Side-chain recognition between a minibinder and PilT

The target was the bacterial twitching motility protein PilT: MSGLTYDTGALIAAEANDRLLWSLHSAALTHGIVPTVPAGVLGEVWRGGPQHNLSRALKGCRIEPLVESRARAIGVLAASSGLDDTVDLAVTEGALRRGDAVVTSNRSDIELAAGGQRIVIHDV

The starting design was a minibinder of 92 residues: SFKKLVKALEAGLDAMFEIADDSDDENIDDAFNKAMDVYFELVEPFSKYLQDGENPVKTAKKLKKDVKKKVAEAFKDALLVPIDALLDEAEQ

A model of the two together, with the target as the first chain:
Amino acid sequence: MSGLTYDTGALIAAEANDRLLWSLHSAALTHGIVPTVPAGVLGEVWRGGPQHNLSRALKGCRIEPLVESRARAIGVLAASSGLDDTVDLAVTEGALRRGDAVVTSNRSDIELAAGGQRIVIHDV
Amino acid sequence: SFKKLVKALEAGLDAMFEIADDSDDENIDDAFNKAMDVYFELVEPFSKYLQDGENPVKTAKKLKKDVKKKVAEAFKDALLVPIDALLDEAEQ
């Protein structure tokens, strides 16, 4: 089982108790996988709490900060893909670098950000 | 085996969702959320145990026992559903 990167739609699904998301999250943890959440994704969903289901999901995840090296890599991907959504680009850049599958509710945005590069997607 | 334990955990989680989906009890959402908290509190450290190189068979047995006991207690308090029977059946 590959690593996982969660986008905003995945965390919204976690808040909504989506069965497919929680089944995948459980499978990841039982296979020794800690899903990655880019910090920008966290910024899109966190509203100061309490957000009980979101907090539960995040306890099993690693938050990836947007440091300079990541921001520069995101900029390179933006240039090649023609997109400028920094969060979608961060999700896609990180997943490509780690060999992760992306968990998303918006496959087309992730595919566009990947710019023809192969990326595995789990739809939620 | 480890694969059987993972399948039993998956079946247990599926059973929690089926119980929640099938119930008309006005408290079902609270009971489900409590059971989910218990389930993931037990499962989250499991990935660390596997990465730390503990004996996989020993680690799996501990996880199964802890999940069965604590999830059943959570449902007992909120919904009175014998979730542990479903986890045992899925292991077959």
């Amino acid at each position: 089982m590959s690593g996982l990167t969660y986008d905003t739609g995945a965390l919204i699904a976690a808040e909504a108790n989506d069965r497919l998301l929680w089944s995948l999250h459980s499978a990841a943890l039982t296979h020794g996988i800690v899903p990655t959440v880019p910090a920008g994704v966290l910024g899109e969903v966190w509203r100061g709490g309490p957000q009980h289901n979101l907090s539960r999901a995040l306890k099993g995840c690693r938050i990836e900060p947007l440091v300079e090296s990541r921001a520069r890599a995101i900029g390179v991907l933006a240039a090649s893909s023609g997109l400028d959504d920094t969060v979608d680009l961060a999700v896609t850049e990180g997943a490509l670098r780690r060999g992760d599958a992306v968990v998303t509710s918006n496959r087309s945005d992730i595919e566009l950000a990947a710019g023809g590069q192969r990326i595995v997607i789990h739809d939620v | 085996s480890f694969k059987k334990l993972v399948k039993a955990l998956e079946a247990g989680l599926d059973a929690m969702f089926e119980i929640a989906d099938d119930s008309d009890d006005e408290n079902i959402d609270d009971a489900f959320n409590k059971a989910m908290d218990v389930y993931f509190e037990l499962v989250e450290p499991f990935s660390k145990y596997l990465q730390d190189g503990e004996n996989p068979v020993k680690t799996a047995k501990k996880l199964k026992k802890d999940v069965k006991k604590k999830v059943a207690e959570a449902f007992k308090d909120a919904l009175l559903v014998p979730i542990d029977a479903l986890l045992d059946e899925a292991e077959q």

The site on PilT was mostly helical. It ran from Asn17 to Gly32, taking in charged Arg19, nonpolar Trp22 and Leu29, and the hydroxyl groups of Ser23, Ser26 and Thr30, with His52 and Arg56 alongside. The binder faced it with its first two helices. Each candidate was made by swapping one or two binder residues in the best design so far, and was then compared with that design. All structures and binding outcomes described here were predicted by computation, and none was measured.

1. Asp37→Pro replaced a residue of the binder's second helix that formed a salt bridge with the target's Arg56. The resulting complex was predicted to be far looser than that of the starting design. No reliable binding pose emerged. Proline carries no charge and lacks the backbone NH used in helical hydrogen bonding, so it may have cost both the ion pair and the local shape.

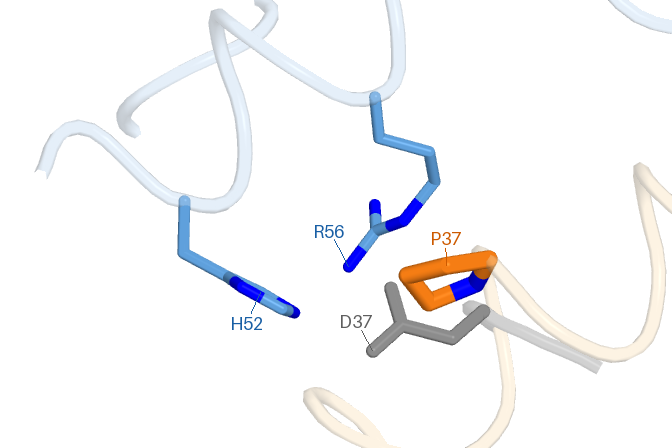
Asp37→Pro is laid onto the earlier pose near PilT's His52 and Arg56, with the old side chain gray, the new one orange and target residues blue. In every panel, a dashed line is a polar contact in that particular model; the text follows the consensus of the predictions, so the two can differ.

2. Asp37→Tyr exchanged the same partner of the target's Arg56 for an aromatic residue. With this swap, the binder was expected to grip PilT far less well, and it could not be placed with certainty. Tyrosine suits a helix much better than proline does, which suggested the missing negative charge as a cause common to both losses.

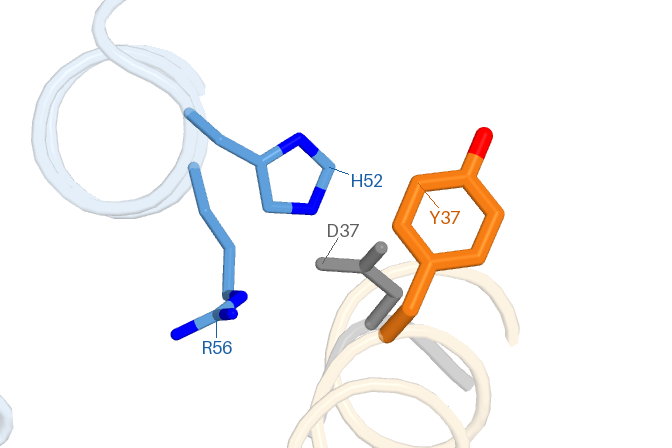
Asp37→Tyr is overlaid on the earlier pose beside the target's His52 and Arg56.

3. Phe17→Ala + Glu18→Lys altered the first helix, where Phe17 lay against the target's Arg19 and Trp22, and Glu18 paired with that same arginine. Predicted binding went down sharply, leaving no dependable model of the complex. Removing the ring and setting a positive charge near arginine were both plausible causes, but their shares could not be separated.

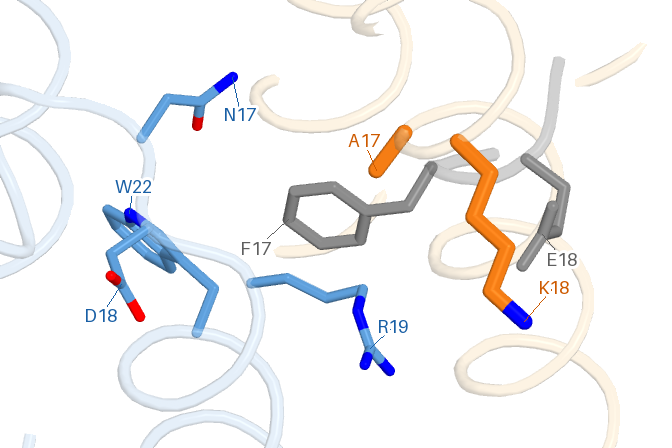
Phe17→Ala + Glu18→Lys is shown with PilT's Asn17, Asp18, Arg19 and Trp22.

4. Leu9→Ile moved the branch point of a first-helix side chain that only grazed the target's Thr30. The computed verdict was improved binding, and the swap was carried forward. Ile9 made the same marginal contact, but neighboring Glu10 now rested on PilT's Ala27 and hydrogen-bonded to its Thr30, while Phe32 parted from the target's Asn17. The benefit may have come indirectly, through a small change in how the helix sat.

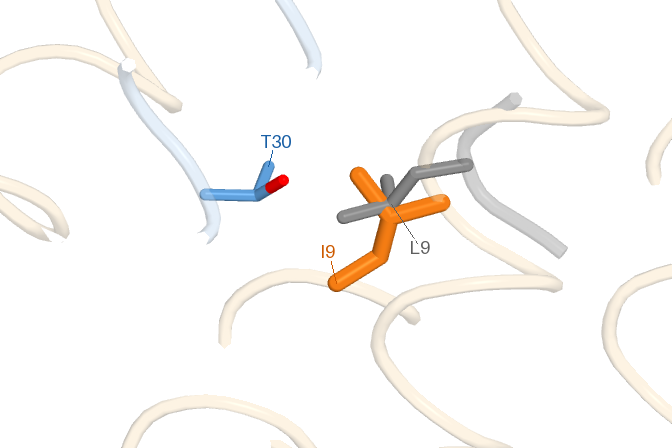
Leu9→Ile appears beside the target's Thr30.

5. Leu13→Lys put a charge at a first-helix position that lightly brushed the target's Trp22, Ser23 and Ser26. Introduced into the best design so far, it severely impaired modelled binding. Lysine lay against both serines and hydrogen-bonded to Ser23, but Asp14 lost its salt bridge to PilT's Arg19, and Glu10 its contact with PilT's Ala27. The new bond apparently did not repay those losses and the likely cost of partly burying a charge.

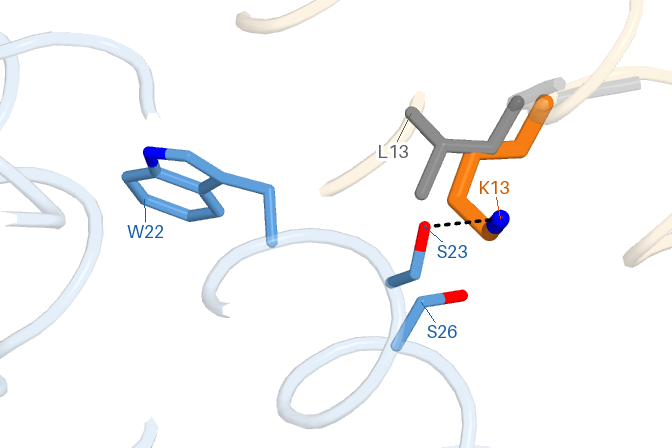
Leu13→Lys is drawn with PilT's Trp22, Ser23 and Ser26.

6. Glu26→Pro + Tyr39→His changed a binder loop residue with no lasting target contact and a second-helix residue that leaned on and hydrogen-bonded to the target's Ser26. Once these swaps were made, the predicted interaction was weakened. His39 kept the hydrogen bond without the packing, and Pro26 stayed clear of PilT. Ile9 and Val43 gained contact with the target's Thr30, and Gln51 with its Val34, but Glu10 let go of its Ala27 and Thr30. Either swap could have caused this rearrangement.

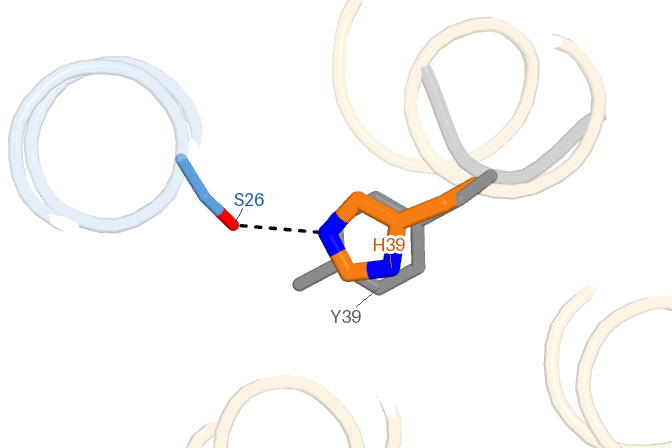
Tyr39→His is shown next to the target's Ser26.

7. Asn33→Arg + Met36→Leu affected the second helix, where Asn33 hydrogen-bonded to PilT's Asn17 and Met36 nestled against its Trp22 and Arg56. The complex was predicted to be much looser than with the best design so far, and its geometry was unresolved. The added arginine may have been repelled by the target's Arg56, or branched leucine may have fitted less well than flexible methionine.

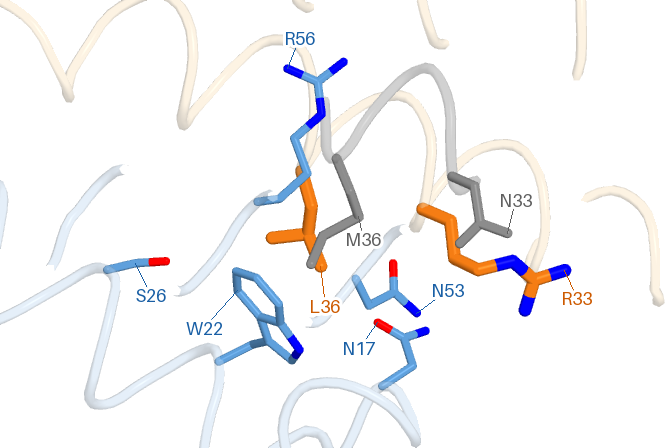
Asn33→Arg + Met36→Leu appears among PilT's Asn17, Trp22, Ser26, Asn53 and Arg56.

8. Phe17→Gln substituted a polar amide for the ring that met the target's Arg19 and Trp22. With glutamine there, the binder's computed grip was far worse, and no trustworthy pose was found. This single swap pointed to the value of the ring, whose flat face can lie against both a tryptophan and the long side chain of an arginine.

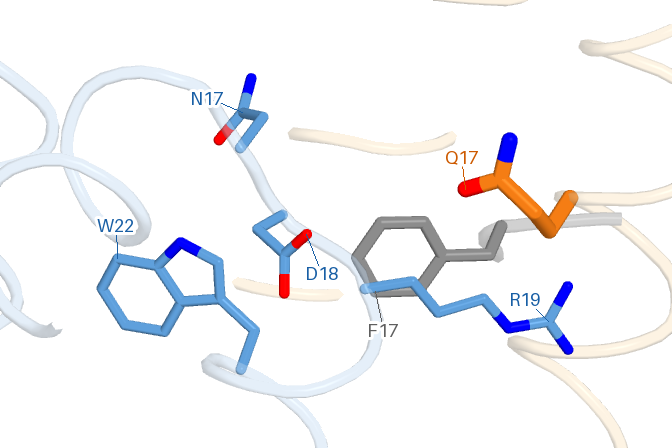
Phe17→Gln is superposed on the earlier pose with the target's Asn17, Asp18, Arg19 and Trp22.

9. Phe17→Trp + Phe46→Tyr enlarged two rings, the first in contact with PilT's Arg19 and Trp22, the other, on the second helix, with its Thr30. Expected binding fell steeply. Both new rings kept those partners, and Asp14 gained a backbone hydrogen bond with the target's Arg19, but Glu10 lost its hold on the target's Ala27 and Thr30. Extra bulk at either position may have shifted the binder, although the contacts scarcely explained so large a fall.

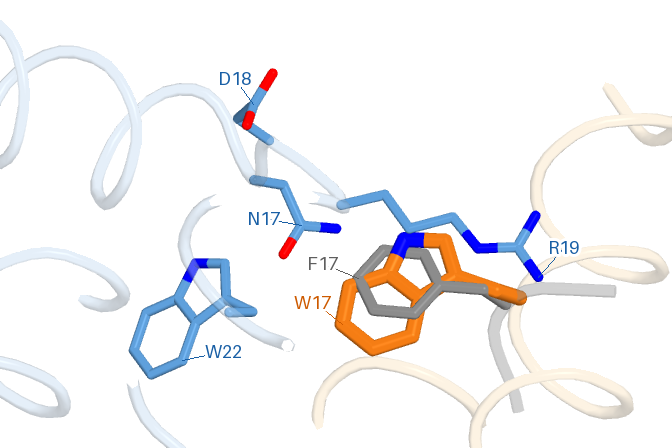
Phe17→Trp is drawn with PilT's Asn17, Asp18, Arg19 and Trp22.

10. Glu10→Leu replaced the first-helix side chain that touched the target's Ala27 and hydrogen-bonded to its Thr30. The predicted verdict was greatly worsened binding, with no well-defined placement. A leucine side chain cannot accept a hydrogen bond from threonine, so this part of the site probably favored a polar partner.

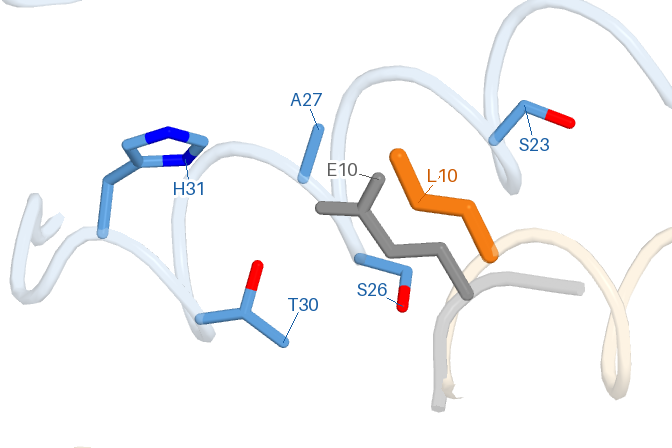
Glu10→Leu is shown with the target's Ser23, Ser26, Ala27, Thr30 and His31.

11. Glu10→Asp + Asp14→His shortened the acid that reached PilT's Ala27 and Thr30 and removed one that paired with its Arg19. Placed in the best design so far, the swaps strongly impaired computed binding. Asp10 made no persistent contact, and His14 merely skimmed the arginine. Insufficient reach at one position and lost charge at the other may both have contributed.

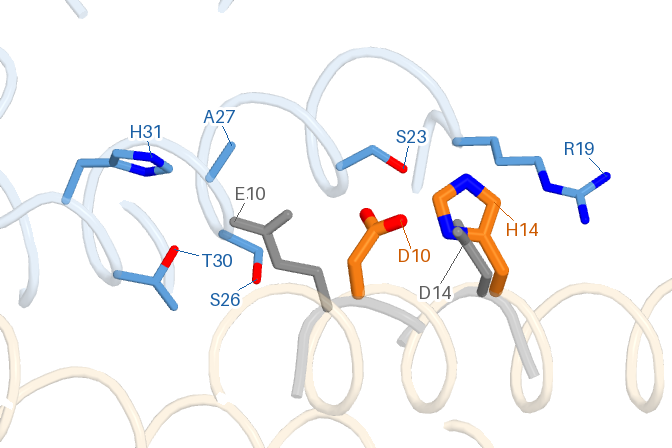
Glu10→Asp + Asp14→His appears with PilT's Arg19, Ser23, Ser26, Ala27, Thr30 and His31.

12. Asp14→Leu + Ser47→Asn changed a salt-bridge partner of the target's Arg19 and a second-helix serine in glancing contact with its Leu29, Gly32, Ile33 and Val34. Once both were made, the modelled interaction was badly undermined, and the binder's position became uncertain. Loss of the ion pair was a likely factor, though crowding by asparagine could not be excluded.

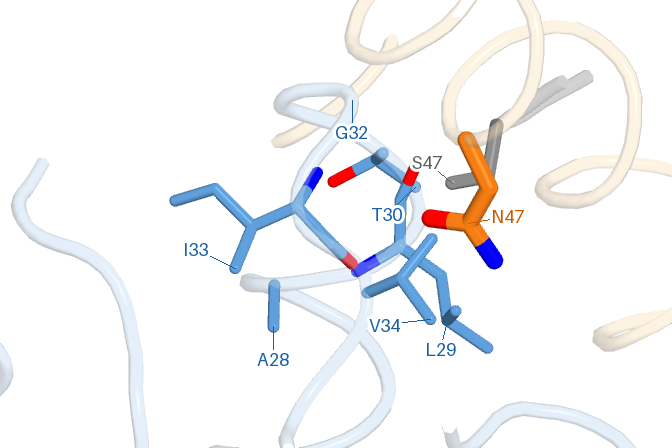
Ser47→Asn is laid onto the earlier pose near the target's Ala28, Leu29, Thr30, Gly32, Ile33 and Val34.

13. Asp37→Glu + Val43→Ala lengthened one second-helix residue and trimmed another. Asp37 by now touched and hydrogen-bonded to PilT's His52 as well as pairing with its Arg56, while Val43 rested on its Leu29. The complex bearing these swaps was predicted to be far looser and had no reliable structure. Since charge was conserved, the likely causes were a misplaced carboxylate, lost nonpolar contact, or both.

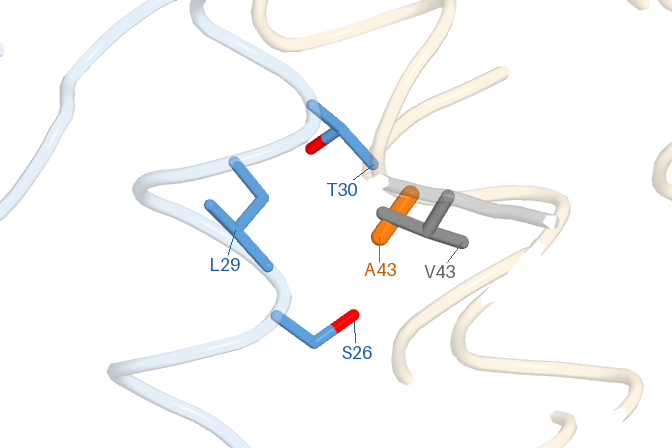
Val43→Ala is overlaid on the earlier pose with PilT's Ser26, Leu29 and Thr30.

14. Met36→Ala + Glu44→Arg cut back the side chain lying on the target's Trp22 and Arg56, and reversed a second-helix charge that sat against its Lys59 and Gly60. With this pair, the binder was expected to hold PilT much more weakly. No clear pose remained to inspect, but alanine could have left a cavity, and arginine could have been repelled by the lysine.

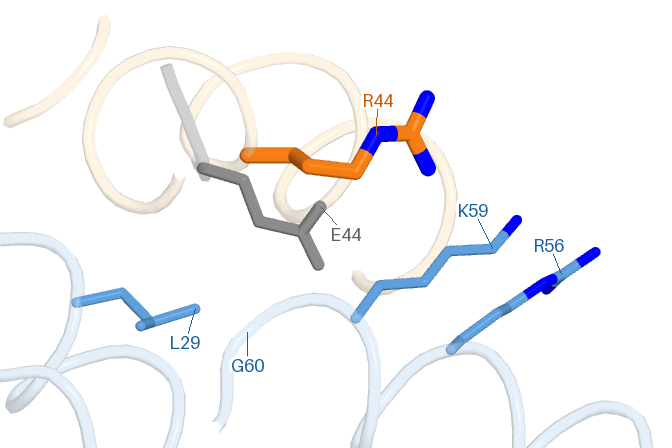
Glu44→Arg is shown with the target's Leu29, Arg56, Lys59 and Gly60.

15. Lys3→Glu + Met16→Ile changed two first-helix residues, neither in sustained contact with PilT. Predicted binding went up, and both swaps were kept. The new residues also stayed off the target, but Glu18 now pressed against PilT's Arg19 and Phe32 returned to its Asn17. Altered packing within the binder or a more negative overall charge might have helped, though the contacts did not reveal which swap mattered.

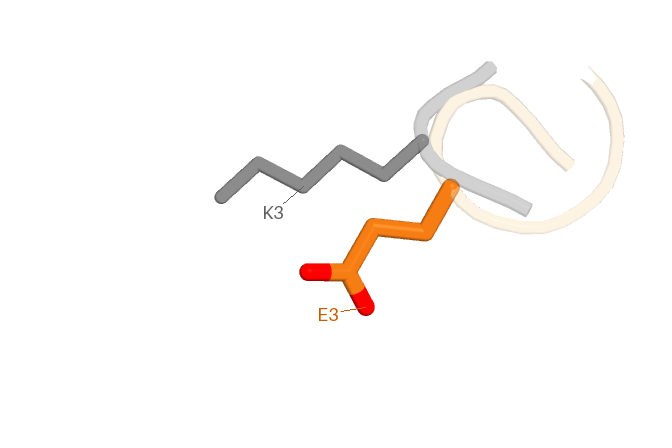
Lys3→Glu is shown with no target residue near enough to be drawn.

16. Phe17→Val set a smaller, branched hydrocarbon where the ring met the target's Arg19 and Trp22. The computed verdict was much poorer binding, without a settled pose. Nonpolar character alone seemed insufficient, perhaps because valine lacks the reach and flat surface of phenylalanine.

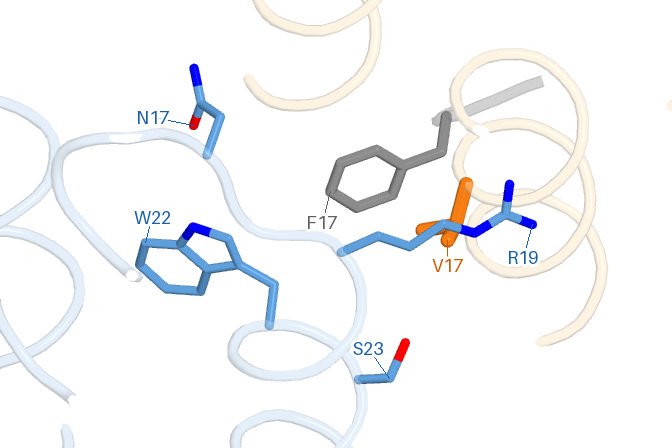
Phe17→Val is superposed on the earlier pose beside PilT's Asn17, Arg19, Trp22 and Ser23.

17. Phe17→Tyr added a hydroxyl to the same ring, next to the target's Arg19 and Trp22. Swapped into the best design so far, it was predicted to impair binding severely, and no dependable arrangement emerged. The hydroxyl may have lacked room or a hydrogen-bonding partner, implying that this position asked for more than aromatic character.

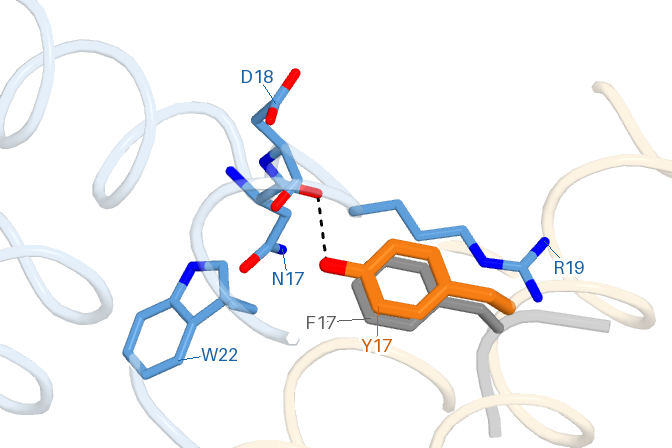
Phe17→Tyr appears with the target's Asn17, Asp18, Arg19 and Trp22.

18. Asn33→Ser + Tyr39→His made two second-helix residues smaller. At this stage Asn33 shared a backbone hydrogen bond with PilT's Arg56, and Tyr39 still touched and hydrogen-bonded to its Ser26. Once the swaps were made, the predicted interaction was strengthened, and both were retained. Both hydrogen bonds survived, though His39 lacked the tyrosine's packing, while Val6 settled against the target's His31 and Asp37 against its His52. Smaller side chains may have allowed closer seating. His39 had also been part of the setback in candidate 6, so the difference presumably lay in its companion swap or the intervening changes.

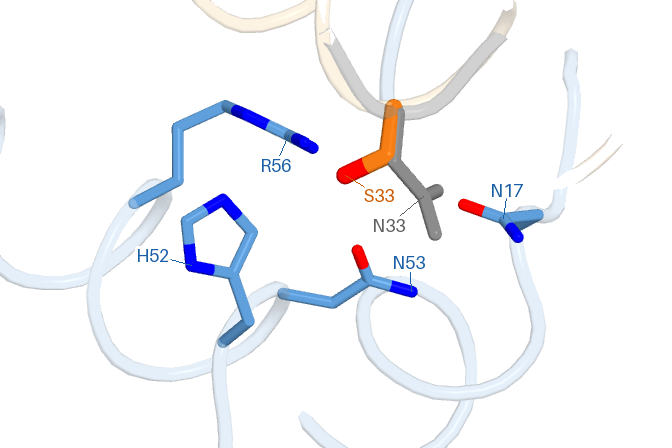
Asn33→Ser is drawn with PilT's Asn17, His52, Asn53 and Arg56.

19. Asp14→Asn + Phe40→Trp neutralized an acid paired with the target's Arg19 and enlarged a second-helix ring seated among its Trp22, His25, Ser26, Leu29 and Arg56. Modelled binding dropped sharply. Asn14 only brushed PilT's Arg19 and Ser23, while Trp40 left its Ser26 and extended to its Lys59 and Gly60. Phe46 gained contact with the target's Thr30, but Val6 and Glu18 lost packing and Ser33 its hydrogen bond. The broken salt bridge, a wedging effect of the larger ring, or both could have been responsible.

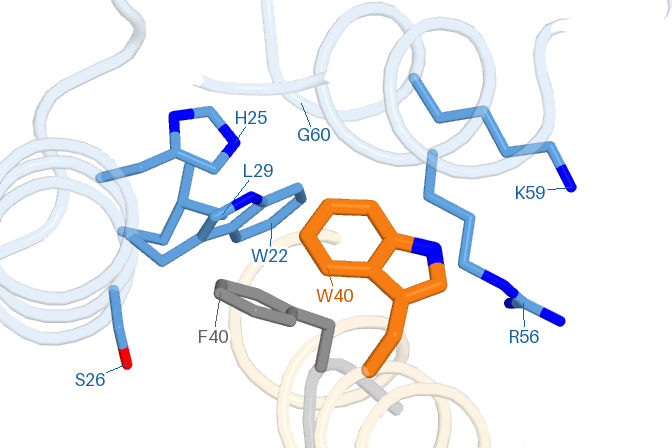
Phe40→Trp is shown among the target's Trp22, His25, Ser26, Leu29, Arg56, Lys59 and Gly60.

The best design overall was candidate 18, which carried Lys3→Glu + Leu9→Ile + Met16→Ile + Asn33→Ser + Tyr39→His. It was predicted to bind far better than the starting design, through a confidently modelled interface.

Its sequence was: SFEKLVKAIEAGLDAIFEIADDSDDENIDDAFSKAMDVHFELVEPFSKYLQDGENPVKTAKKLKKDVKKKVAEAFKDALLVPIDALLDEAEQ

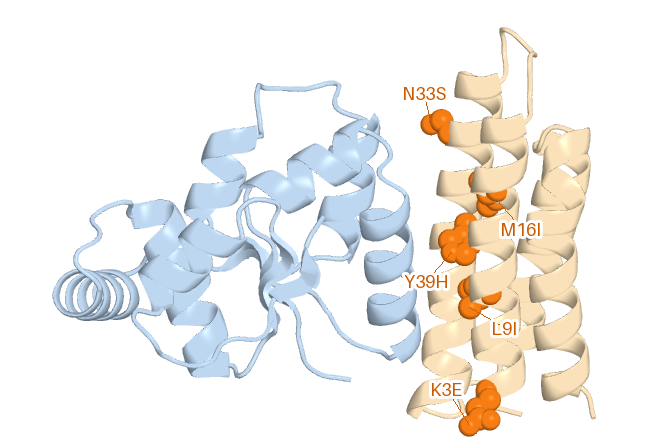
The whole final complex is shown with PilT in pale blue, the binder in pale orange and the side chains that differ from the start as orange spheres.

The predictions favored a binder with a nonpolar center flanked by acids. At the center, Phe17, Met36 and Phe40 gathered around PilT's Trp22, and Phe40 and Val43 covered its Leu29. On one flank Asp14 and Glu18 paired with the target's Arg19, and on the other Asp37 engaged its His52 and Arg56. Single swaps supported phenylalanine at position 17 and aspartate at 37, along with leucine over lysine at 13 and glutamate over leucine at 10, although Glu10 was not among the final contacts. The case for keeping positions 14, 18, 36, 40 and 43 rested on contacts and paired swaps, and was less certain.

Around the rim, the favored design offered modest polar residues: Ser33 toward PilT's Arg56, His39 toward its Ser26, and Ser47 and Gln51 toward its backbone around Thr30. The binder's Phe2 and Val6 lay against the target's His31, and Phe32 against its Asn17. Predicted gains came from swaps at or beyond this rim that left the center intact. The predictions argued against removing the acids that faced PilT's arginines, adding positive charge to the binding face, putting proline in the second helix, or changing the size or polarity of the central nonpolar side chains.